# Reading a nanobody's interface with a CHCH domain protein

The target is a CHCH domain-containing protein from Ostreococcus, possibly just one domain of it: MSDEEARASAVPASAMLFAVHKHLQTRCAEKTSAFLKCKKGDQDPEKCLRQGAAMTGCLVEVLRDLKATCGDELNAYAECLDYRSNNFEKCRREQEAFETKCSLGK

The starting binder is a 120-residue nanobody: QVQLQESGGGLVQPGGSLRLSCAASGSISGINVMGWYRQTPGNQRELVATILNTGYITYADSLKGRFTISRENAENTVYLQMNSLKPEDTAIYYCKYERINSRGLLDDYWGQGTQVTVSS

Predicted complex (target, then binder):
């Protein structure tokens, strides 16, 4: 498996995760918490596979919704973060455009 | 890059069953979701069910457990078992593949669709 395939198979790029972290915190907090609580309370990694799958499924649902609503703005923000080594302060214009179109709600 | 081939559609009487299959070929790796959507003329495609490559499943609320999605990762194939079919289930059923690409965005791919017709 090439480096690109290994990265594609494991985790989304870090810049994308930083770009959407507030949406994940809003929509996926319960699934993330359930996974972390399972990992702390159970030493058997196989017992947390269901919680991990639910967390990953929530991530995909969030990305799908954001792509449908503000895909261009999300891409521009994530590209800025990637170029700027995840320095949020250097990407505020892109962040504002993204978060205005894909609001976090109240 | 990813090609999808649906099969298993057809004509069936109310109360009957069908099993749809969708085989994915090409670059199949990483976090990915396969699923089924359906569309009637003049309407948008609506979600039926999705399944993550790690097994997480989502169904449309309106289907009342009549449909079951499953997936064989070794063959990159997703199935939709449809039971207790009703005339309102008549639609073109599309397979969808979604993956998170190397930039962290979702790519999606659609099959050509397979017709399901429920009629006496």
């Amino acid at each position: 498996m090439s480096d690109e395939e290994a990265r594609a198979s494991a985790v989304p790029a870090s810049a994308m995760l930083f770009a959407v972290h507030k949406h994940l915190q809003t929509r996926c907090a319960e699934k993330t918490s359930a996974f972390l609580k399972c990992k702390k309370g159970d030493q058997d990694p196989e017992k947390c596979l269901r919680q991990g799958a639910a967390m990953t499924g929530c991530l995909v649902e969030v990305l799908r919704d954001l792509k449908a609503t503000c895909g261009d703005e999300l891409n521009a923000y994530a590209e800025c973060l990637d170029y700027r080594s995840n320095n949020f302060e250097k990407c505020r214009r892109e962040q504002e455009a993204f978060e205005t179109k894909c609001s976090l709600g109240k | 890059q990813v090609q999808l081939q649906e099969s298993g559609g057809g004509l069936v009487q109310p109360g009957g069953s069908l099993r749809l299959s969708c085989a994915a070929s090409g670059s199949i790796s990483g976090i990915n979701v396969m699923g089924w959507y359906r569309q009637t003329p003049g309407n948008q495609r609506e979600l039926v069910a999705t399944i993550l490559n790690t097994g997480y499943i989502t169904y449309a609320d309106s289907l009342k457990g009549r449909f079951t999605i499953s997936r064989e990762n070794a063959e990159n194939t997703v199935y939709l078992q449809m039971n207790s079919l009703k005339p309102e289930d008549t639609a073109i059923y599309y397979c969808k593949y979604e993956r998170i690409n190397s930039r962290g965005l979702l790519d999606d791919y659609w099959g050509q669709g397979t017709q399901v017709t429920v009629s006496s």

The site is mostly helical. The binder's CDR1 and CDR2 loops meet a stretch from the target's Ala53 to Glu61, while CDR3 reaches the target's Pro12, Leu63, Arg64, Lys67 and Asn75. Numbering is sequential along each chain, not an antibody scheme.

Every structure and outcome here is a model's prediction, untested by experiment. Each round changes the best binder so far, the incumbent, and is judged against it.

## Round 1

Problem: In CDR3, Leu105 rests against the target's Met16, Leu74 and Asn75. Which way does predicted affinity move on changing leucine 105 to isoleucine?

Solution: Upward, and this variant becomes the incumbent. Ile105 keeps only the Asn75 contact, so extra contact cannot explain the gain. Its branching near the backbone may suit the loop's shape.

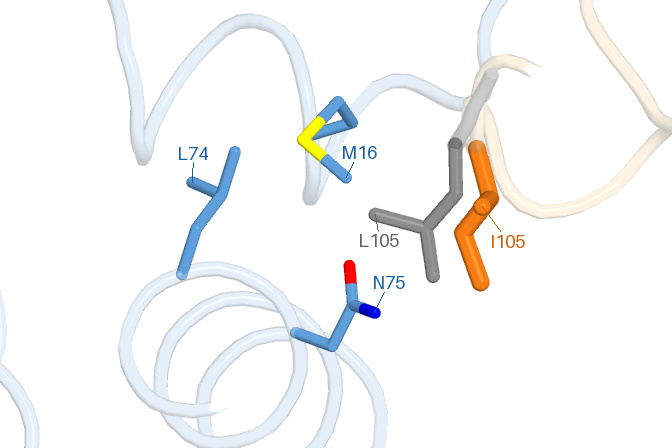
Leucine 105 to isoleucine beside Met16, Leu74 and Asn75, with the old side chain gray, the new one orange and target residues blue. The close-ups each come from a single predicted structure, whose polar contacts are dashed; the discussion ignores those that don't recur across predictions.

## Round 2

Problem: Gly30 in CDR1 grazes the target's Ser9. In CDR2, Thr54 grazes its Ala53, and Tyr56 covers its Lys31, Ala53, Ala54 and Gly57. Is any binding benefit predicted from glycine 30 to phenylalanine, threonine 54 to isoleucine and tyrosine 56 to leucine together?

Solution: None; the set is a liability. Ile54 meets the target's Ala53 and Thr56, but Phe30 finds no lasting partner and Leu56 only skims the helix. Losing the ring is a plausible cause, though not isolated here.

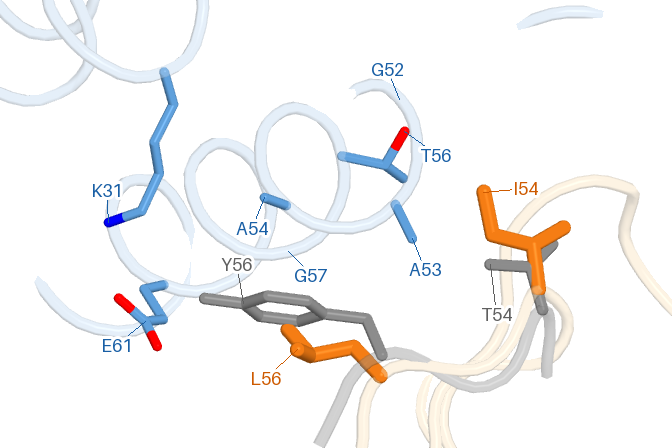
Tyrosine 56 to leucine and threonine 54 to isoleucine, near the target's Ala53, Ala54, Thr56 and Gly57.

## Round 3

Problem: Ser102 in CDR3 lies against the target's Arg7, with a hydrogen bond between their backbones. What does serine 102 to tyrosine do to the complex's modelled strength?

Solution: Nothing notable, so the incumbent stays. Tyr102 loses Arg7 and just brushes the target's Ala13, suggesting that the hydrogen bond is dispensable.

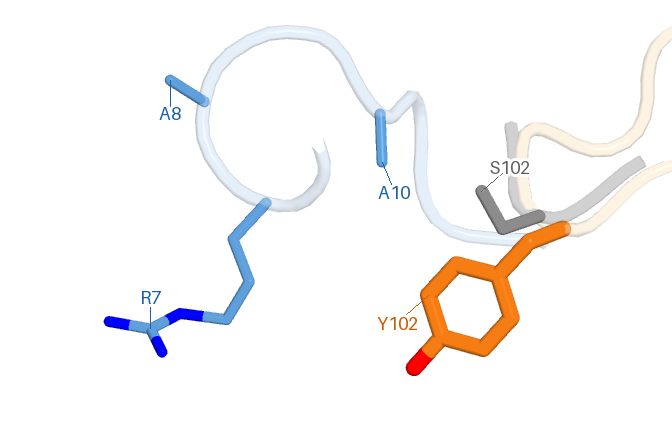
Serine 102 to tyrosine, with the target's Arg7, Ala8 and Ala10.

## Round 4

Problem: Asn101 in CDR3 touches the target's Ala8. With asparagine 101 to valine, is binding predicted to be tighter or looser?

Solution: Much looser. Val101 sits against the target's Arg7 instead, and contacts shift as far away as CDR2. Asparagine often stabilizes turns, so valine may distort this one.

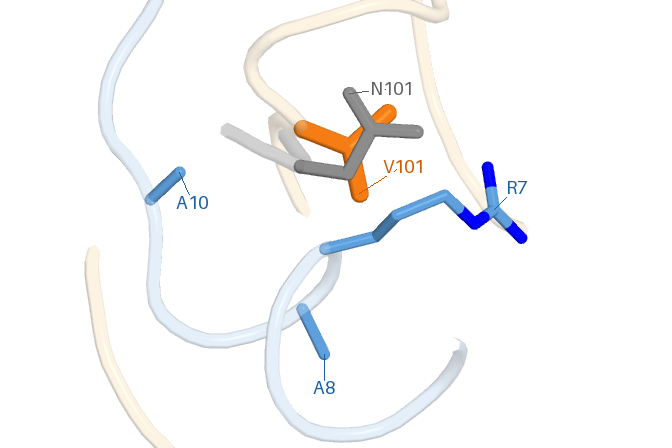
Asparagine 101 to valine, with the target's Arg7, Ala8 and Ala10.

## Round 5

Problem: Asp107 in CDR3 makes glancing contact with the target's Lys67. How does aspartate 107 to leucine change predicted affinity?

Solution: It probably raises it, giving a new incumbent that also carries Ile105. Leu107 touches Lys67 just as lightly, so contacts offer no explanation. A nonpolar side chain may support the loop itself.

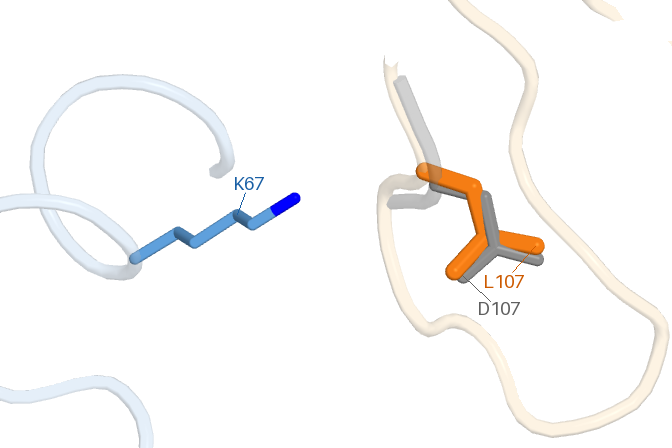
Aspartate 107 to leucine, near the target's Lys67.

## Round 6

Problem: Ile31 in CDR1 leans on the target's Thr56. Where does computed affinity go with isoleucine 31 to valine?

Solution: It stays put, as does the incumbent. Val31 keeps the contact, so isoleucine's extra carbon seems unnecessary.

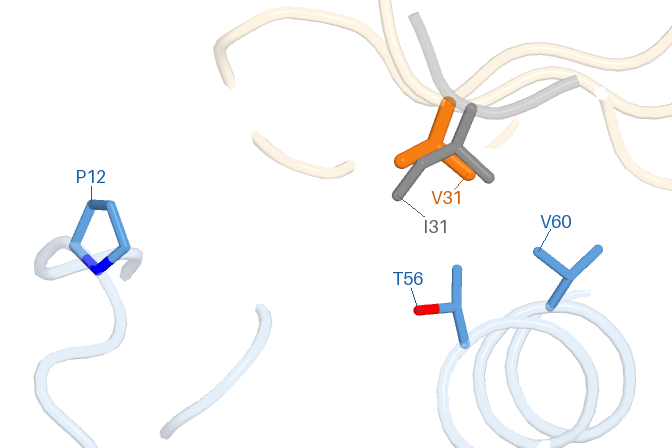
Isoleucine 31 to valine, with the target's Pro12, Thr56 and Val60.

## Round 7

Problem: Leu106 in CDR3 nestles against the target's Leu63 and Arg64 and forms a backbone hydrogen bond to Lys67. Does modelled binding benefit from leucine 106 to phenylalanine?

Solution: No, it suffers badly. The variant cannot be placed reliably on the target. A rigid ring is probably too bulky for leucine's space against the helix.

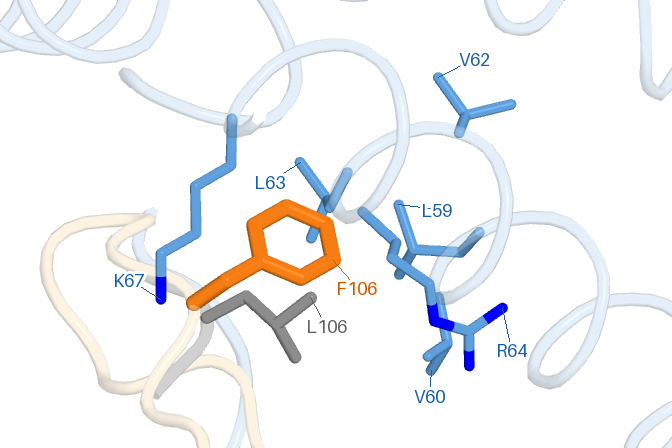
Leucine 106 to phenylalanine, overlaid on the earlier pose near the target's Leu63, Arg64 and Lys67.

## Round 8

Problem: Tyr56 covers the target's Ala53, Ala54 and Gly57. In CDR3, Gly104 skims its Ala13, Met16 and Leu63, and Asp108 forms a salt bridge with its Lys67. What do tyrosine 56 to phenylalanine, glycine 104 to phenylalanine and aspartate 108 to serine do to predicted binding?

Solution: They weaken it greatly. Phe56 keeps the ring's contacts and Phe104 reaches the target's Met16, Leu17, Leu59 and Leu63, but Ser108 loses the salt bridge. Blame cannot be assigned, yet added hydrophobic contact does not rescue the set.

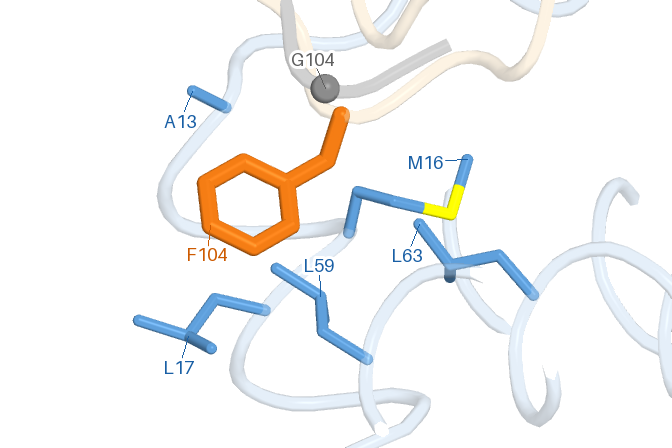
Glycine 104 to phenylalanine, with the old binder overlaid on the new pose near the target's Met16, Leu17, Leu59 and Leu63.

## Round 9

Problem: Tyr56 lies over the target's Ala53, Ala54 and Gly57. Is a variant with only tyrosine 56 to serine expected to bind more tightly or more loosely?

Solution: Far more loosely, and no dependable pose emerges. Those small target residues leave a flat patch that a ring can cover and serine presumably cannot.

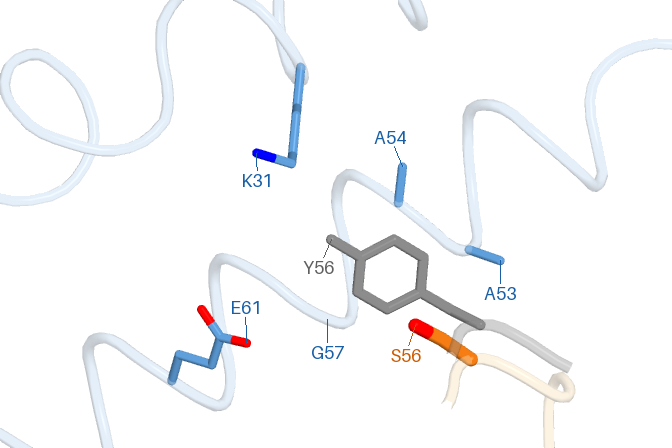
Tyrosine 56 to serine, with the target's Lys31, Ala53, Ala54 and Gly57.

## Round 10

Problem: Val33 in CDR1 contacts the target's Val60, Thr54 grazes its Ala53, and Ser102 now skims its Val11, Pro12 and Ala13. How do valine 33 to leucine, threonine 54 to serine and serine 102 to arginine affect computed affinity?

Solution: They probably lower it. All three new residues touch the target only lightly, and the binder's Leu52 and Glu98 lose packing against Ala53 and Arg64 respectively. Leu33 may fit Val60 poorly, but it is not tested alone.

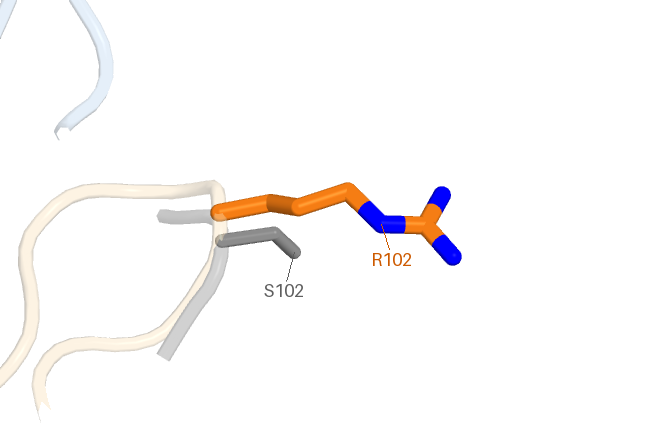
Serine 102 to arginine, with no target residue close enough to draw.

## Round 11

Problem: Asp108 pairs with the target's Lys67. In which direction does aspartate 108 to tyrosine send predicted affinity?

Solution: Sharply downward, with no trustworthy pose. Tyrosine cannot form the salt bridge, and neither could serine in round 8, which suggests that the negative charge matters.

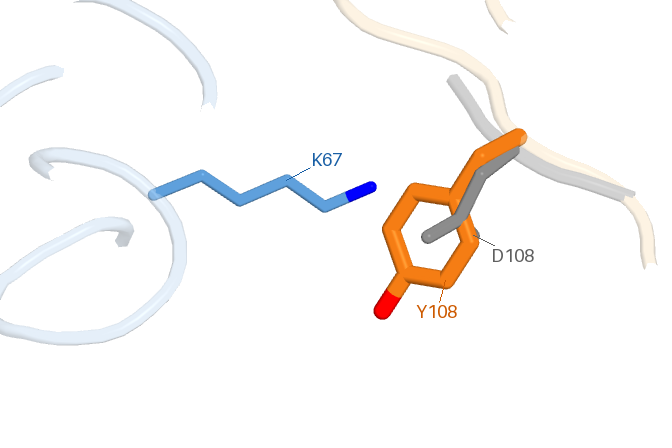
Aspartate 108 to tyrosine, overlaid on the earlier pose beside the target's Lys67.

## Round 12

Problem: Leu107 just brushes the target's Lys67. Is there an expected binding gain from leucine 107 to glutamine?

Solution: No, there is a large loss. Gln107 brushes Lys67 too, so the cause is not visible in its contacts. With leucine beating both aspartate and neutral glutamine, nonpolar character seems to matter more than simply removing charge.

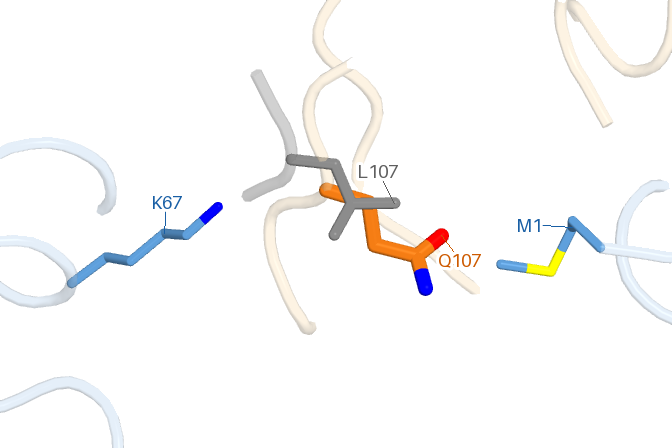
Leucine 107 to glutamine, with the target's Met1 and Lys67.

## Round 13

Problem: Gly104 sits lightly by the target's Ala13, Met16 and Leu63. What does glycine 104 to arginine do to the complex's predicted strength?

Solution: It weakens it. Arg104 only grazes the target's Met16 and Asn75, and a new salt bridge from the binder's Arg103 to the target's Asp82 does not compensate. The loop may need glycine's small size or flexibility.

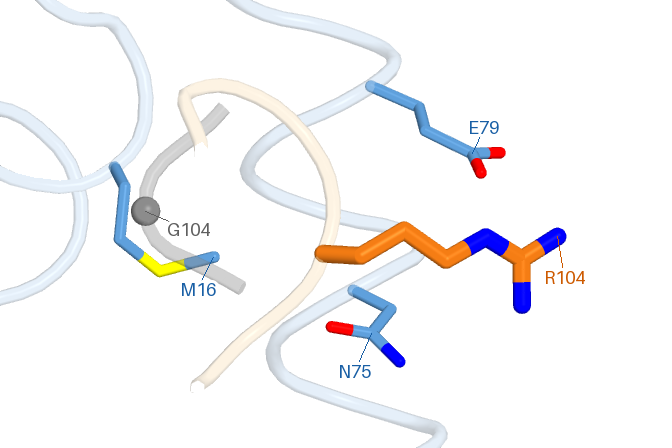
Glycine 104 to arginine, with the old binder overlaid on the new pose near the target's Met16, Asn75 and Glu79.

## Round 14

Problem: Ile31 touches the target's Thr56, Ser102 skims its residues 11 to 13, and Leu106 holds its Leu63, Arg64 and Lys67. Do isoleucine 31 to tyrosine, serine 102 to tyrosine and leucine 106 to phenylalanine tighten or loosen modelled binding?

Solution: They loosen it greatly, and the binder docks differently. Tyr31 meets the target's Ala10, Pro12 and Leu63, while Phe106 leaves Arg64 and gains Met16, Leu74 and Asn75. Phe106 is the leading suspect, given its result alone in round 7.

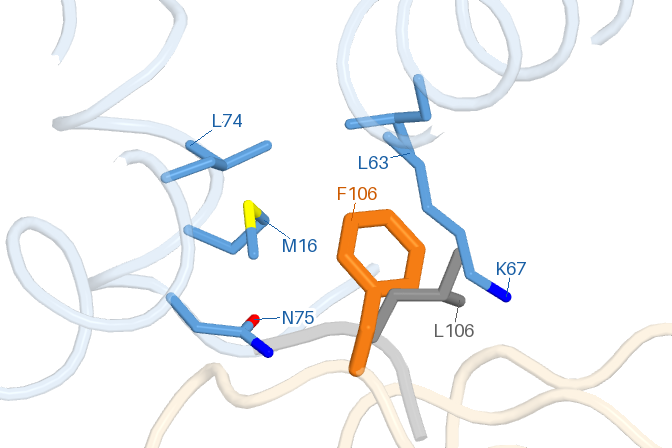
Leucine 106 to phenylalanine, with the old binder overlaid on the new pose near the target's Met16, Leu63, Lys67, Leu74 and Asn75.

## Round 15

Problem: Ser29 in CDR1 has no regular partner, Thr54 grazes the target's Ala53, and Arg103 in CDR3 skims its Ala13, Met16 and Glu79. How do serine 29 to histidine, threonine 54 to lysine and arginine 103 to lysine change predicted affinity?

Solution: They probably raise it, and all three enter the incumbent. His29 meets the target's Met1, Lys54 settles against Ala53, and Tyr56 regains the target's Lys31. Lys103 still skims Ala13 and Met16. Snugger CDR2 packing may help, but no single change can take the credit.

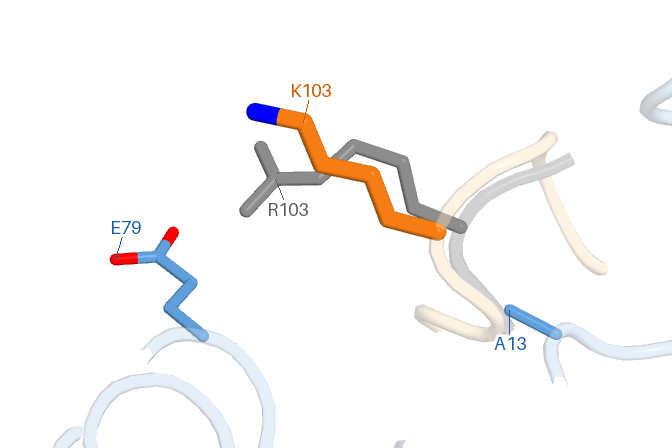
Arginine 103 to lysine, with the target's Ala13 and Glu79.

## Round 16

Problem: Thr58 in CDR2 hydrogen-bonds to the target's Glu61. Which way does computed affinity shift with threonine 58 to serine?

Solution: Neither way, so threonine stays. Ser58 makes only slight contact with Glu61, implying that the bond contributes little.

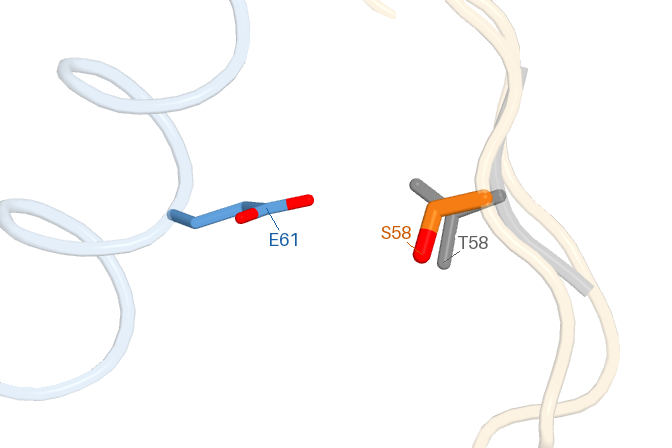
Threonine 58 to serine, beside the target's Glu61.

## Round 17

Problem: Ser27 in CDR1 makes no consistent target contact. Does serine 27 to arginine bring a predicted binding benefit?

Solution: No benefit, no harm, and the incumbent stands. Arg27 finds no partner either, so the position probably lies outside the interface.

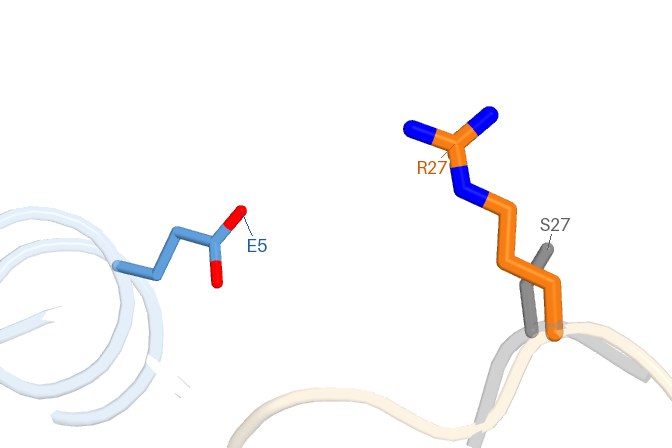
Serine 27 to arginine, with the target's Glu5.

## Round 18

Problem: His29 rests on the target's Met1. What does reverting histidine 29 to serine do to modelled binding?

Solution: Nothing notable, and histidine is retained. The Met1 contact goes, as does that between Tyr56 and the target's Lys31. Round 15's gain therefore probably comes from Lys54, Lys103 or both.

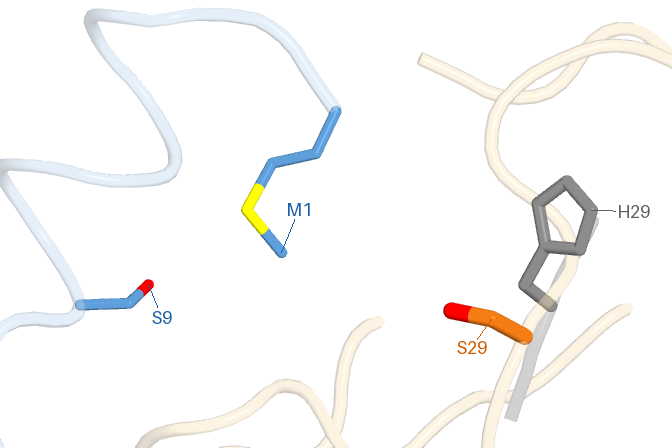
Histidine 29 to serine, with the target's Met1 and Ser9.

## Round 19

Problem: Glu98 in CDR3 lies along the target's Arg64 and forms a salt bridge with it. Is glutamate 98 to tryptophan predicted to bind more tightly or more loosely?

Solution: Much more loosely, with no convincing pose. Tryptophan adds bulk and removes an acid that probably offsets repulsion between Arg64 and the binder's nearby Lys96.

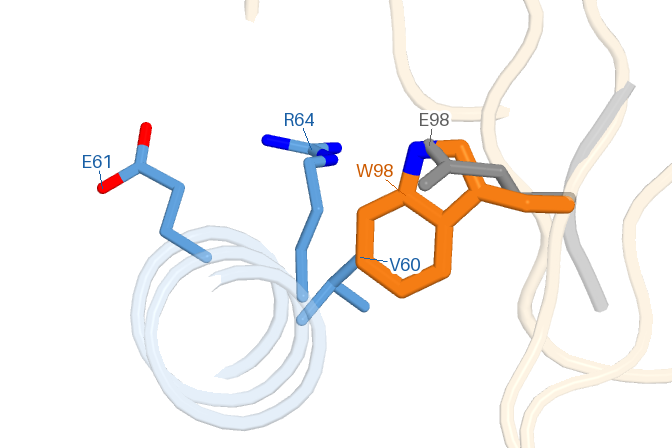
Glutamate 98 to tryptophan, overlaid on the earlier pose near the target's Val60, Glu61 and Arg64.

## What this target wants

The best design is the incumbent from round 15: QVQLQESGGGLVQPGGSLRLSCAASGSIHGINVMGWYRQTPGNQRELVATILNKGYITYADSLKGRFTISRENAENTVYLQMNSLKPEDTAIYYCKYERINSKGILLDYWGQGTQVTVSS

It carries His29, Lys54, Lys103, Ile105 and Leu107. It is predicted to bind far better than the start, with moderate confidence in the modelled interface.

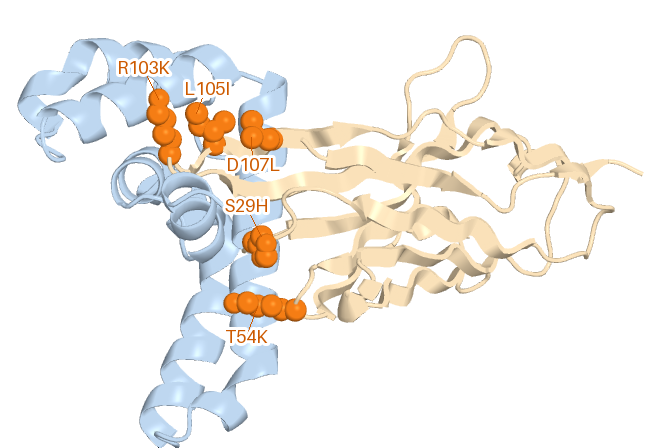
The final complex, with the target pale blue, the binder pale orange and side chains that differ from the start as orange spheres.

The predictions favor a binder with acids at 98 and 108 facing the target's Arg64 and Lys67, leucine at 106 against its Leu63 and Arg64, and a ring at 56 over its Ala53, Ala54 and Gly57. Tyrosine is the supported choice for that ring.

Within CDR3, they also favor Asn101, Gly104, Ile105 and nonpolar Leu107, perhaps for loop shape more than direct contact. Lys54 and Lys103 are best kept together. Binder positions 27, 29, 31, 58 and 102 tolerate the single changes tried.

The changes to avoid, on these predictions, are shrinking the side chain at 56, making 107 polar, and putting bulky side chains at 98, 104, 106 or 108.